Designing a minibinder for a winged helix-turn-helix domain

A proline sits in a loop just ahead of a helix, offering a partner both a nonpolar ring and a backbone oxygen. It belongs to our target, an ArnR1-like winged helix-turn-helix domain-containing protein from Nitrososphaeraceae.

The target sequence: MGLFTKEELQRYGEKFLCGLYGQTGGSLDHSANSMEIFFKTISTGAYERPSYGYEATQAILRELESKGFVQTWNLDQEVRITSSGLDKCREICR

The starting 65-residue binder: HLSKEEKKQQLIQPHINYLKLHIKYHGLSSKAEKLAEEMRKTLEKYETAEEIEEAFKEVMERLFA

Computed backbone of the complex, before any changes:
Amino acid sequence: MGLFTKEELQRYGEKFLCGLYGQTGGSLDHSANSMEIFFKTISTGAYERPSYGYEATQAILRELESKGFVQTWNLDQEVRITSSGLDKCREICR
Amino acid sequence: HLSKEEKKQQLIQPHINYLKLHIKYHGLSSKAEKLAEEMRKTLEKYETAEEIEEAFKEVMERLFA
């Protein structure tokens, strides 16, 4: 696990969490497609390895889970925001 | 109740789904089904989640590098 620095992981985790919040409307009962949230919120940039988004999404999900902000299902394909994640979004998302 | 083959397809499907999203966001959607079939055929040769993930990375490099 060396895809991101600690600072990058925090920044991307916040972007991902805010995108999830926006797509689900802050609902605790709606799942979103994890990899689609990644593509919509975090640029994949030119010249990244073709599997980068798959690996990046997993790393971001592990970080957000470790902080209690999300739960995942179906081999990381589905993600839902938790009440703690919603509170965090009220702090960091517009 | 899932058969052994159905469980293997569950391990494969996230990689197929990622491939299709990758194609969608890079504007190559006309190739999605063909490339998805190629990926699935390759991944079906393996048995464990670890083998499948490594093969997935190799196929992605071959298709898009």
């Amino acid at each position: 696990m060396g895809l991101f620095t600690k600072e990058e992981l925090q920044r991307y985790g916040e972007k991902f969490l805010c995108g999830l919040y926006g797509q689900t409307g802050g609902s605790l009962d709606h799942s979103a497609n994890s990899m689609e949230i990644f593509f919509k919120t975090i640029s994949t940039g030119a010249y990244e390895r073709p599997s980068y988004g798959y690996e990046a999404t997993q790393a971001i999900l592990r970080e957000l889970e470790s902080k209690g902000f999300v739960q995942t299902w179906n081999l990381d394909q589905e993600v839902r925001i938790t009440s703690s994640g919603l509170d965090k979004c009220r702090e960091i998302c517009r | 109740h899932l058969s052994k083959e159905e469980k293997k397809q569950q391990l494969i499907q996230p990689h197929i789904n990622y491939l299709k999203l990758h194609i969608k966001y890079h504007g190559l959607s006309s190739k999605a089904e063909k490339l998805a079939e190629e990926m699935r055929k390759t991944l079906e040769k393996y048995e464990t989640a670890e083998e499948i993930e490594e093969a997935f990375k190799e196929v992605m490099e071959r298709l898009f590098a």

That proline is the target's Pro50, and it shares the site with aromatic Phe39 and Tyr54 and acidic Glu36 and Glu55. The binder meets them with its first and third helices. Each trial mutates the best binder so far, called the incumbent. Every structure and binding effect here is computed, not measured.

On the binder's first helix, Asn17 hydrogen bonds to target Gln77, and Leu21 rests against target Met35 and Phe39. Is N17Q+L21I predicted to strengthen or weaken binding?

Result: Neither; predicted binding stays about the same, and the incumbent stays. Gln17 touches Gln77 without the hydrogen bond, while Ile21 keeps leucine's partners and adds target Glu36. The mutations may be harmless individually or may cancel out.

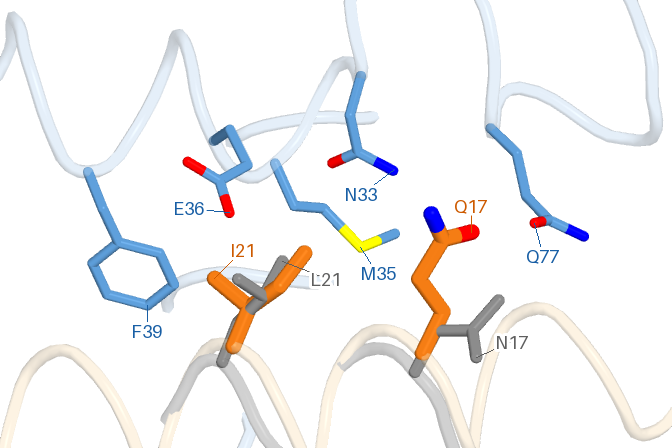
N17Q+L21I, with old side chains gray, new ones orange, and target residues including Met35, Phe39 and Gln77 blue. These views use one predicted model apiece and draw its polar contacts as dashes; the text counts only contacts that most of the models share.

On the third helix, binder Phe64 leans on target Pro50. Is there any binding benefit from F64W?

Result: None. It is a large predicted liability. The variant has no reliable bound arrangement, perhaps because tryptophan is too bulky here.

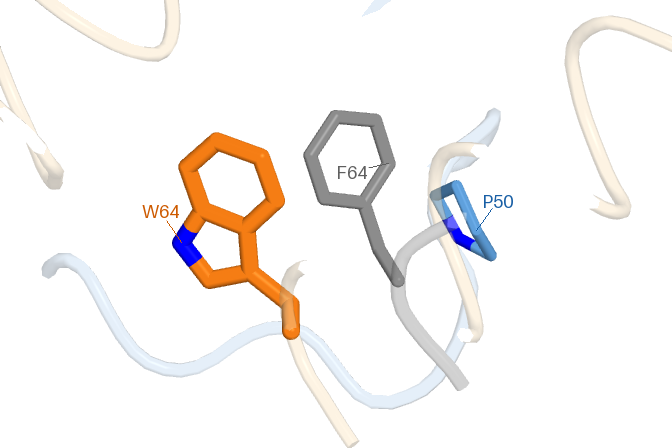
F64W beside target Pro50.

Binder His26, on the first helix, only grazes target Thr44. Does H26Y damage the interface?

Result: Yes, binding is predicted to suffer. The binder's placement becomes uncertain, which so faint an original contact does not explain.

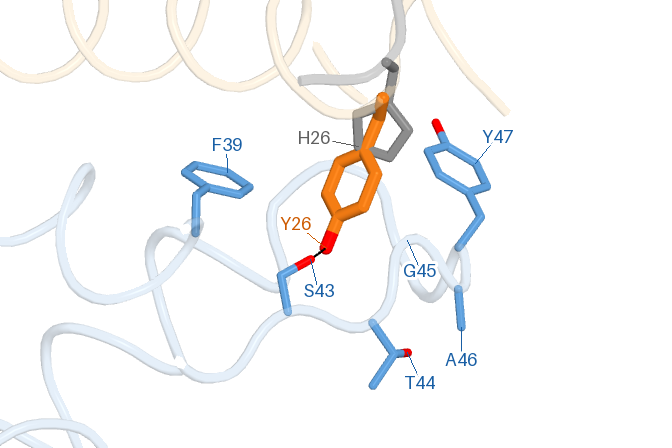
H26Y near target Phe39, Thr44 and Tyr47.

Next door, binder Tyr25 lies against target Phe39. Is Y25E a tighter or a looser binder than the incumbent?

Result: Much looser, by prediction. No convincing complex emerges. Glutamate probably sacrifices aromatic packing while bringing negative charge near target Glu36.

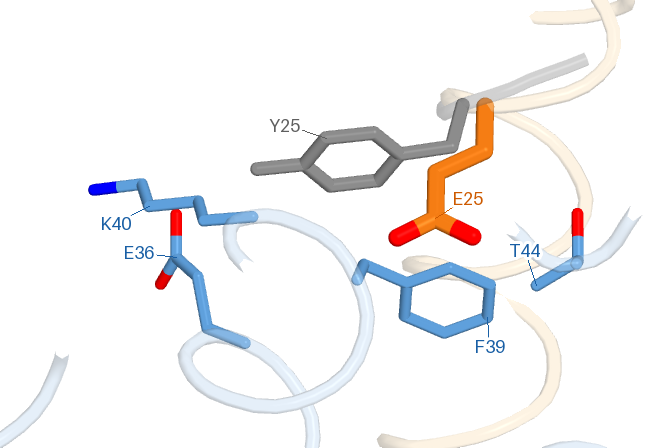
Y25E laid onto the incumbent's pose, with target Glu36, Phe39 and Lys40.

Binder Lys57, on the third helix, forms a salt bridge with target Glu55. Should we expect K57L to strengthen or weaken binding?

Result: It is predicted to weaken it greatly. The bound geometry is unresolved, plausibly because leucine cannot pair with the acid's charge.

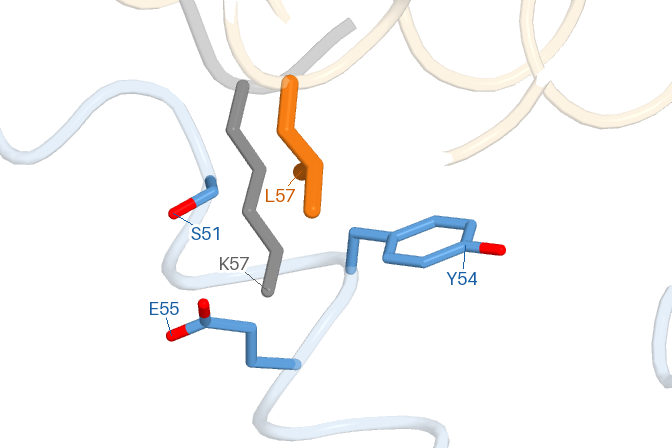
K57L with target Ser51, Tyr54 and Glu55.

Binder Leu21 sits against the target's nonpolar Met35 and Phe39. Does binding gain anything from L21R?

Result: No, the predicted cost is large. The variant finds no dependable position, and a charged group likely suits this greasy patch poorly.

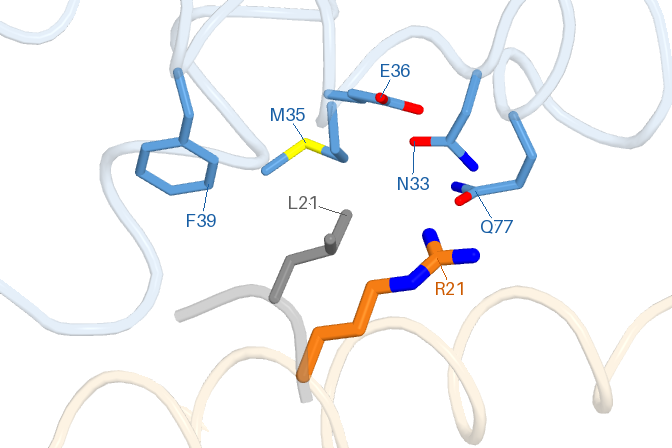
L21R with target Met35, Glu36 and Phe39.

On the third helix, binder Phe56 contacts target Ser51 and Tyr54. Does F56K harm the interface?

Result: Yes, predicted binding suffers badly. No clear binding mode remains, presumably because a flexible, charged chain cannot replace the ring's flat surface.

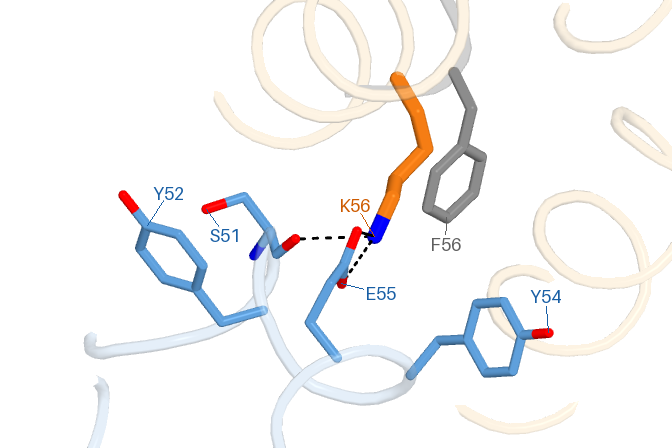
F56K with target Ser51, Tyr54 and Glu55.

Binder His15 meets target Tyr54 from the first helix. Does H15W make binding tighter or looser?

Result: Looser, as modelled. Its contacts cannot be assigned with confidence, though the broad, rigid indole may fit awkwardly beside Tyr54.

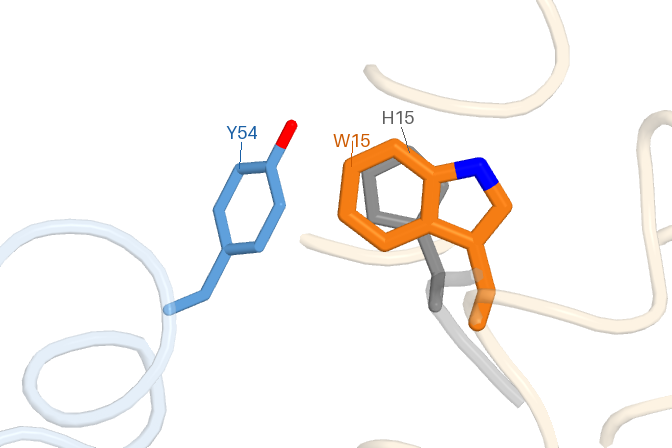
H15W beside target Tyr54.

F56Y adds a hydroxyl to the binder ring that touches target Ser51 and Tyr54. Is it predicted to strengthen or weaken binding?

Result: Predicted to weaken it, though less than lysine does. The placement is again doubtful. Both replacements add polarity, suggesting this position prefers a nonpolar side chain.

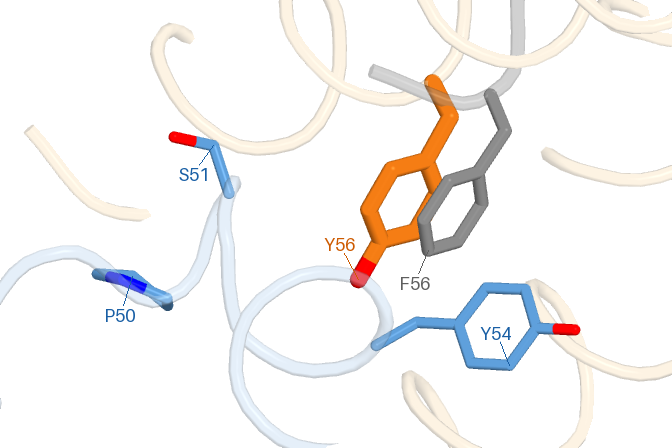
F56Y with target Pro50, Ser51 and Tyr54.

Binder Pro14, on the first helix, touches target Leu75 and Gln77, while binder Met60, on the third, covers target Pro50 and Ser51. Any benefit from P14L+M60I?

Result: None. The pair is a major predicted liability. There is no trustworthy complex to inspect, and either change in shape could be responsible.

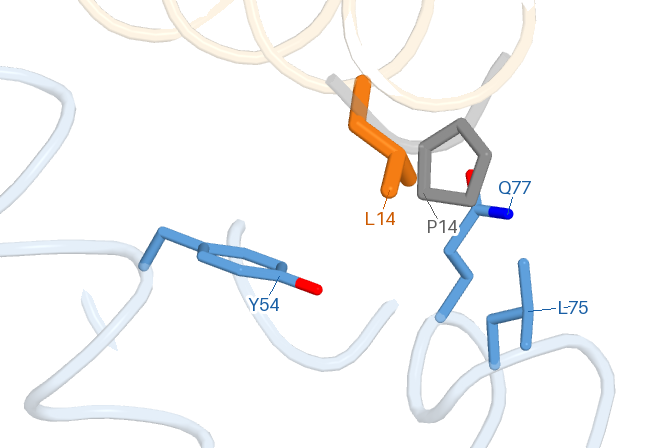
P14L with target Tyr54, Leu75 and Gln77.

Binder Lys24, on the first helix, makes a salt bridge with target Glu36. Does K24W damage the interface?

Result: Yes, binding is expected to suffer severely. The variant lacks a settled position, probably because tryptophan removes the charge pairing and adds bulk.

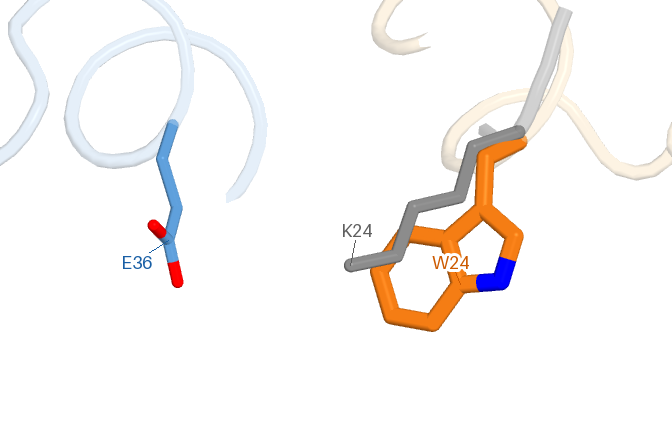
K24W beside target Glu36.

Binder Leu21 contacts target Met35 and Phe39, whereas binder Glu53, on the third helix, just brushes target Tyr54 and Gln58. Is L21F+E53R tighter or looser than the incumbent?

Result: Far looser in the prediction, with no well-defined complex. Phenylalanine might crowd the patch, but its effect cannot be separated from the charge reversal.

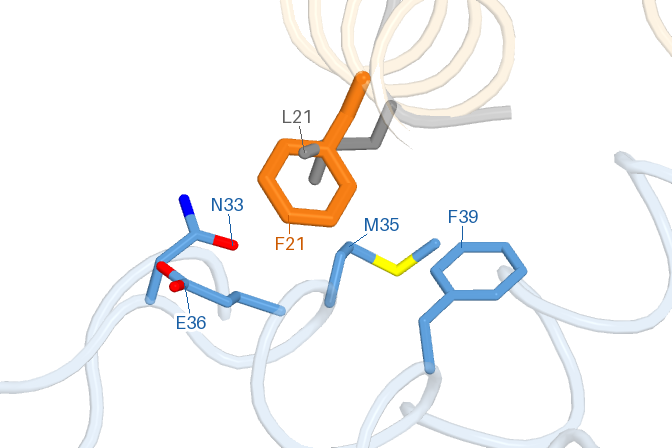
L21F with target Met35, Glu36 and Phe39.

Binder His22, on the first helix, touches target Pro50 and hydrogen bonds to its backbone. Is H22Y predicted to strengthen or weaken binding?

Result: Predicted to strengthen it greatly, so it becomes the incumbent. Tyr22 gives up the hydrogen bond but spans target Phe39 and Pro50. Binder Pro14, Tyr18 and Tyr25 gain contacts with target Tyr54, Ser51 and Lys40 respectively, while binder Glu61 leaves Pro50. The larger ring probably seats the whole helix more snugly.

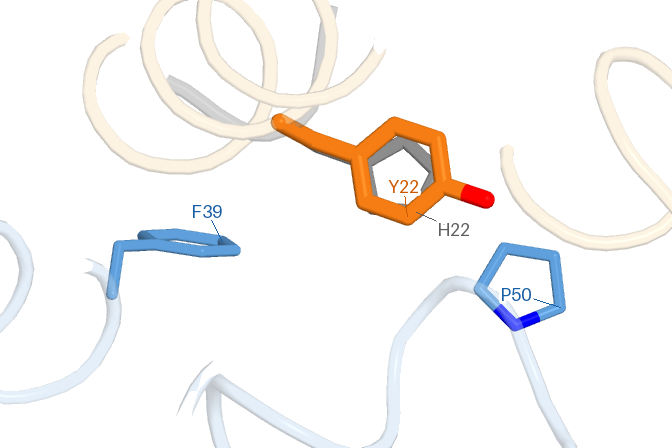
H22Y with target Phe39 and Pro50.

A turn away, binder Tyr18 nestles among target Met35, Phe39, Ser51, Gly53 and Tyr54, hydrogen bonding to the target backbone at Pro50 and Gly53. Does Y18I bring any benefit?

Result: None. The predicted loss is large, and the binder cannot be placed reliably. Isoleucine likely lacks the reach, and its side chain cannot hydrogen bond.

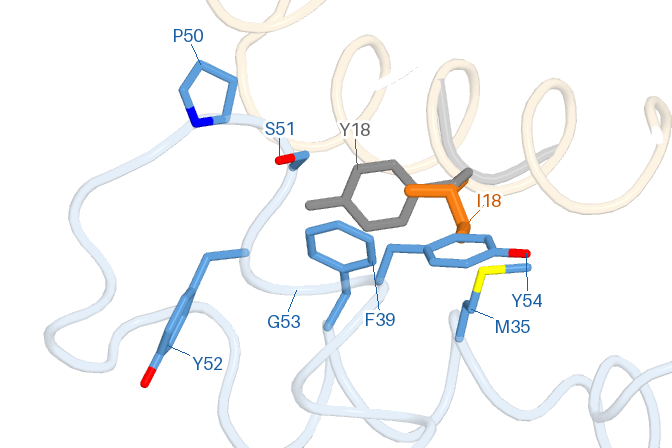
Y18I laid onto the incumbent's pose, with target Met35, Phe39, Pro50 and Tyr54.

Binder Ile23, on the first helix, has no lasting contact with the target. Does I23A hurt the interface?

Result: No, it is predicted to benefit binding, and it joins H22Y in the incumbent. Ala23 makes no steady contact either, but binder His15 gains a hydrogen bond to target Tyr54, and binder Glu61 reaches target Arg49. The effect seems indirect, and its cause is unclear.

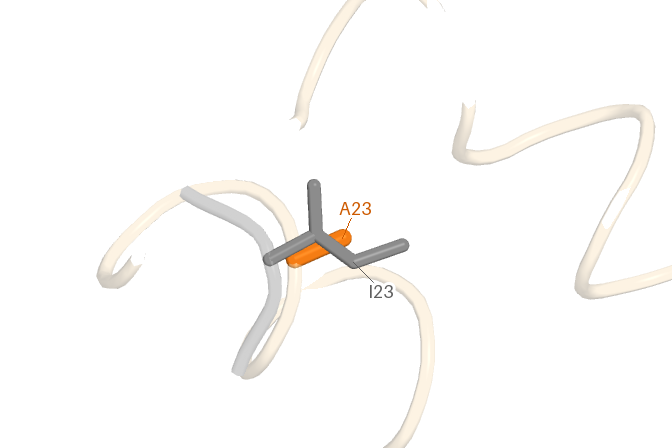
I23A, with no target residue close enough to draw.

Binder Leu11, earlier in that helix, also lacks a consistent target partner. Is L11I a tighter or a looser binder?

Result: Neither; computed affinity roughly matches the incumbent, which stays. Ile11 likewise makes no steady contact, and binder Glu61 slips off target Arg49 at little apparent cost.

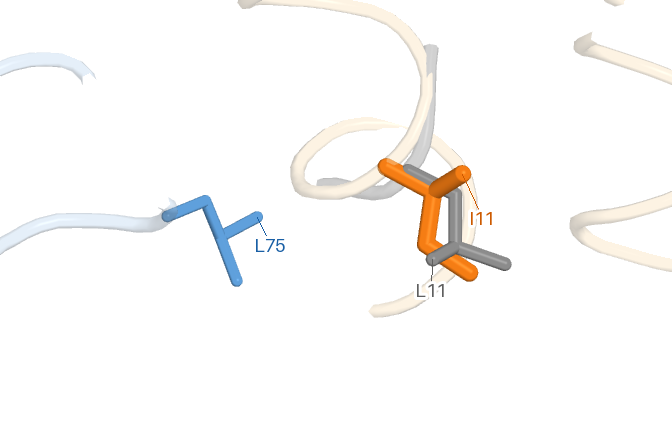
L11I near target Leu75.

Binder Tyr18 hydrogen bonds to the target backbone at Pro50 and Gly53, and binder Glu61 touches target Arg49 from the third helix. Should Y18H+E61Q strengthen or weaken binding?

Result: It is predicted to weaken it sharply. His18 keeps tyrosine's contacts, even adding target Tyr52 and a bond to the target backbone at Tyr54, while Gln61 moves to target Ser51. However, binder Pro14 loses target Leu75, binder Phe56 loses target Tyr54, and binder His15 loses its hydrogen bond. The smaller ring may shift the binder, but neither mutation is tested alone.

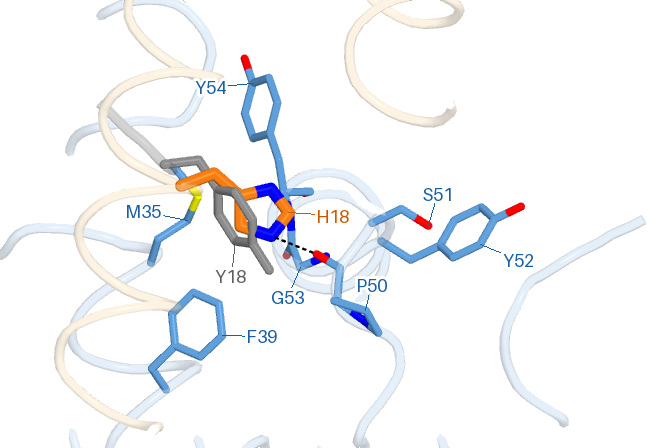
Y18H with target Met35, Phe39 and Pro50 through Tyr54.

Binder His15 touches and hydrogen bonds to target Tyr54, while binder Glu61 rests against target Arg49. Any binding benefit from H15R+E61D?

Result: Yes, a predicted benefit, and both mutations enter the incumbent. Arg15 preserves the Tyr54 interactions, and Asp61 forms a salt bridge with Arg49. Binder Gln10 gains target Leu75 as binder Ala65 loses target Pro50. The new bridge is a plausible contributor, though the credit belongs to the pair.

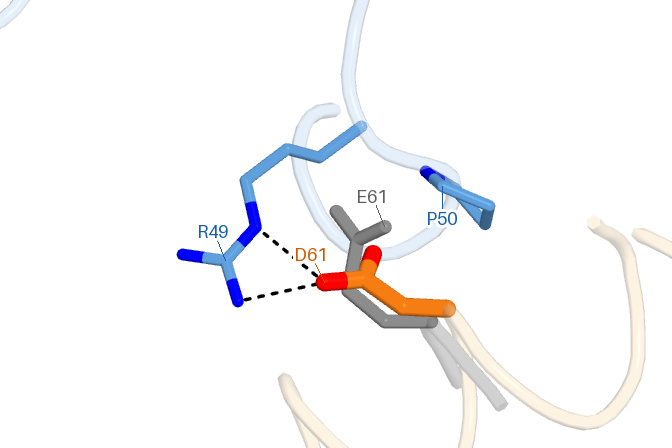
E61D with target Arg49 and Pro50.

Binder Lys57 now lies along target Arg49 and Ser51 while pairing with target Glu55. Does K57I damage the interface?

Result: Yes, predicted binding suffers. Ile57 scarcely reaches any of those partners. As with leucine, the lost salt bridge is the likely reason.

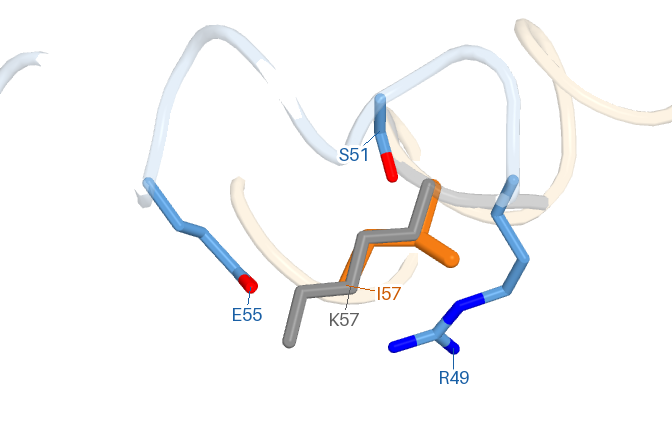
K57I with target Arg49, Ser51 and Glu55.

The best design overall carries H15R+H22Y+I23A+E61D. It is predicted to bind far better than the start, with a confidently modelled interface.

Its sequence: HLSKEEKKQQLIQPRINYLKLYAKYHGLSSKAEKLAEEMRKTLEKYETAEEIEEAFKEVMDRLFA

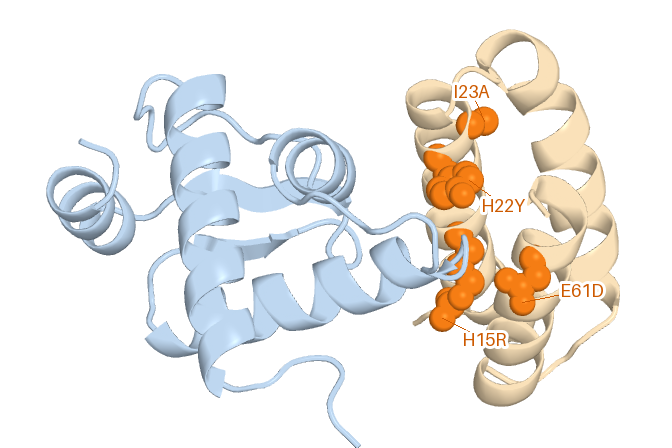
The final complex, with the target pale blue, the binder pale orange and the mutated side chains as orange spheres.

So what does this target want? The predictions favor an aromatic face on the binder's first helix: Tyr18 reaching the target backbone, Tyr22 spanning target Phe39 and Pro50, and Tyr25 against the same phenylalanine. Beside them, binder position 21 appears to suit a medium aliphatic side chain. On the binder's third helix, they favor keeping Phe56, Met60 and Phe64 as nonpolar cover for target Pro50, Ser51 and Tyr54.

Around that core, the predictions favor complementary charges, with binder Lys24 facing target Glu36 and binder Lys57 facing target Glu55. Binder Asp61, facing target Arg49, is favored together with binder Arg15 against target Tyr54, and alanine is preferred to isoleucine at binder position 23. They argue against trading those lysines for hydrophobic residues, putting charge at binder positions 21, 25 or 56, shrinking Tyr18, or introducing tryptophan at positions 15 or 64.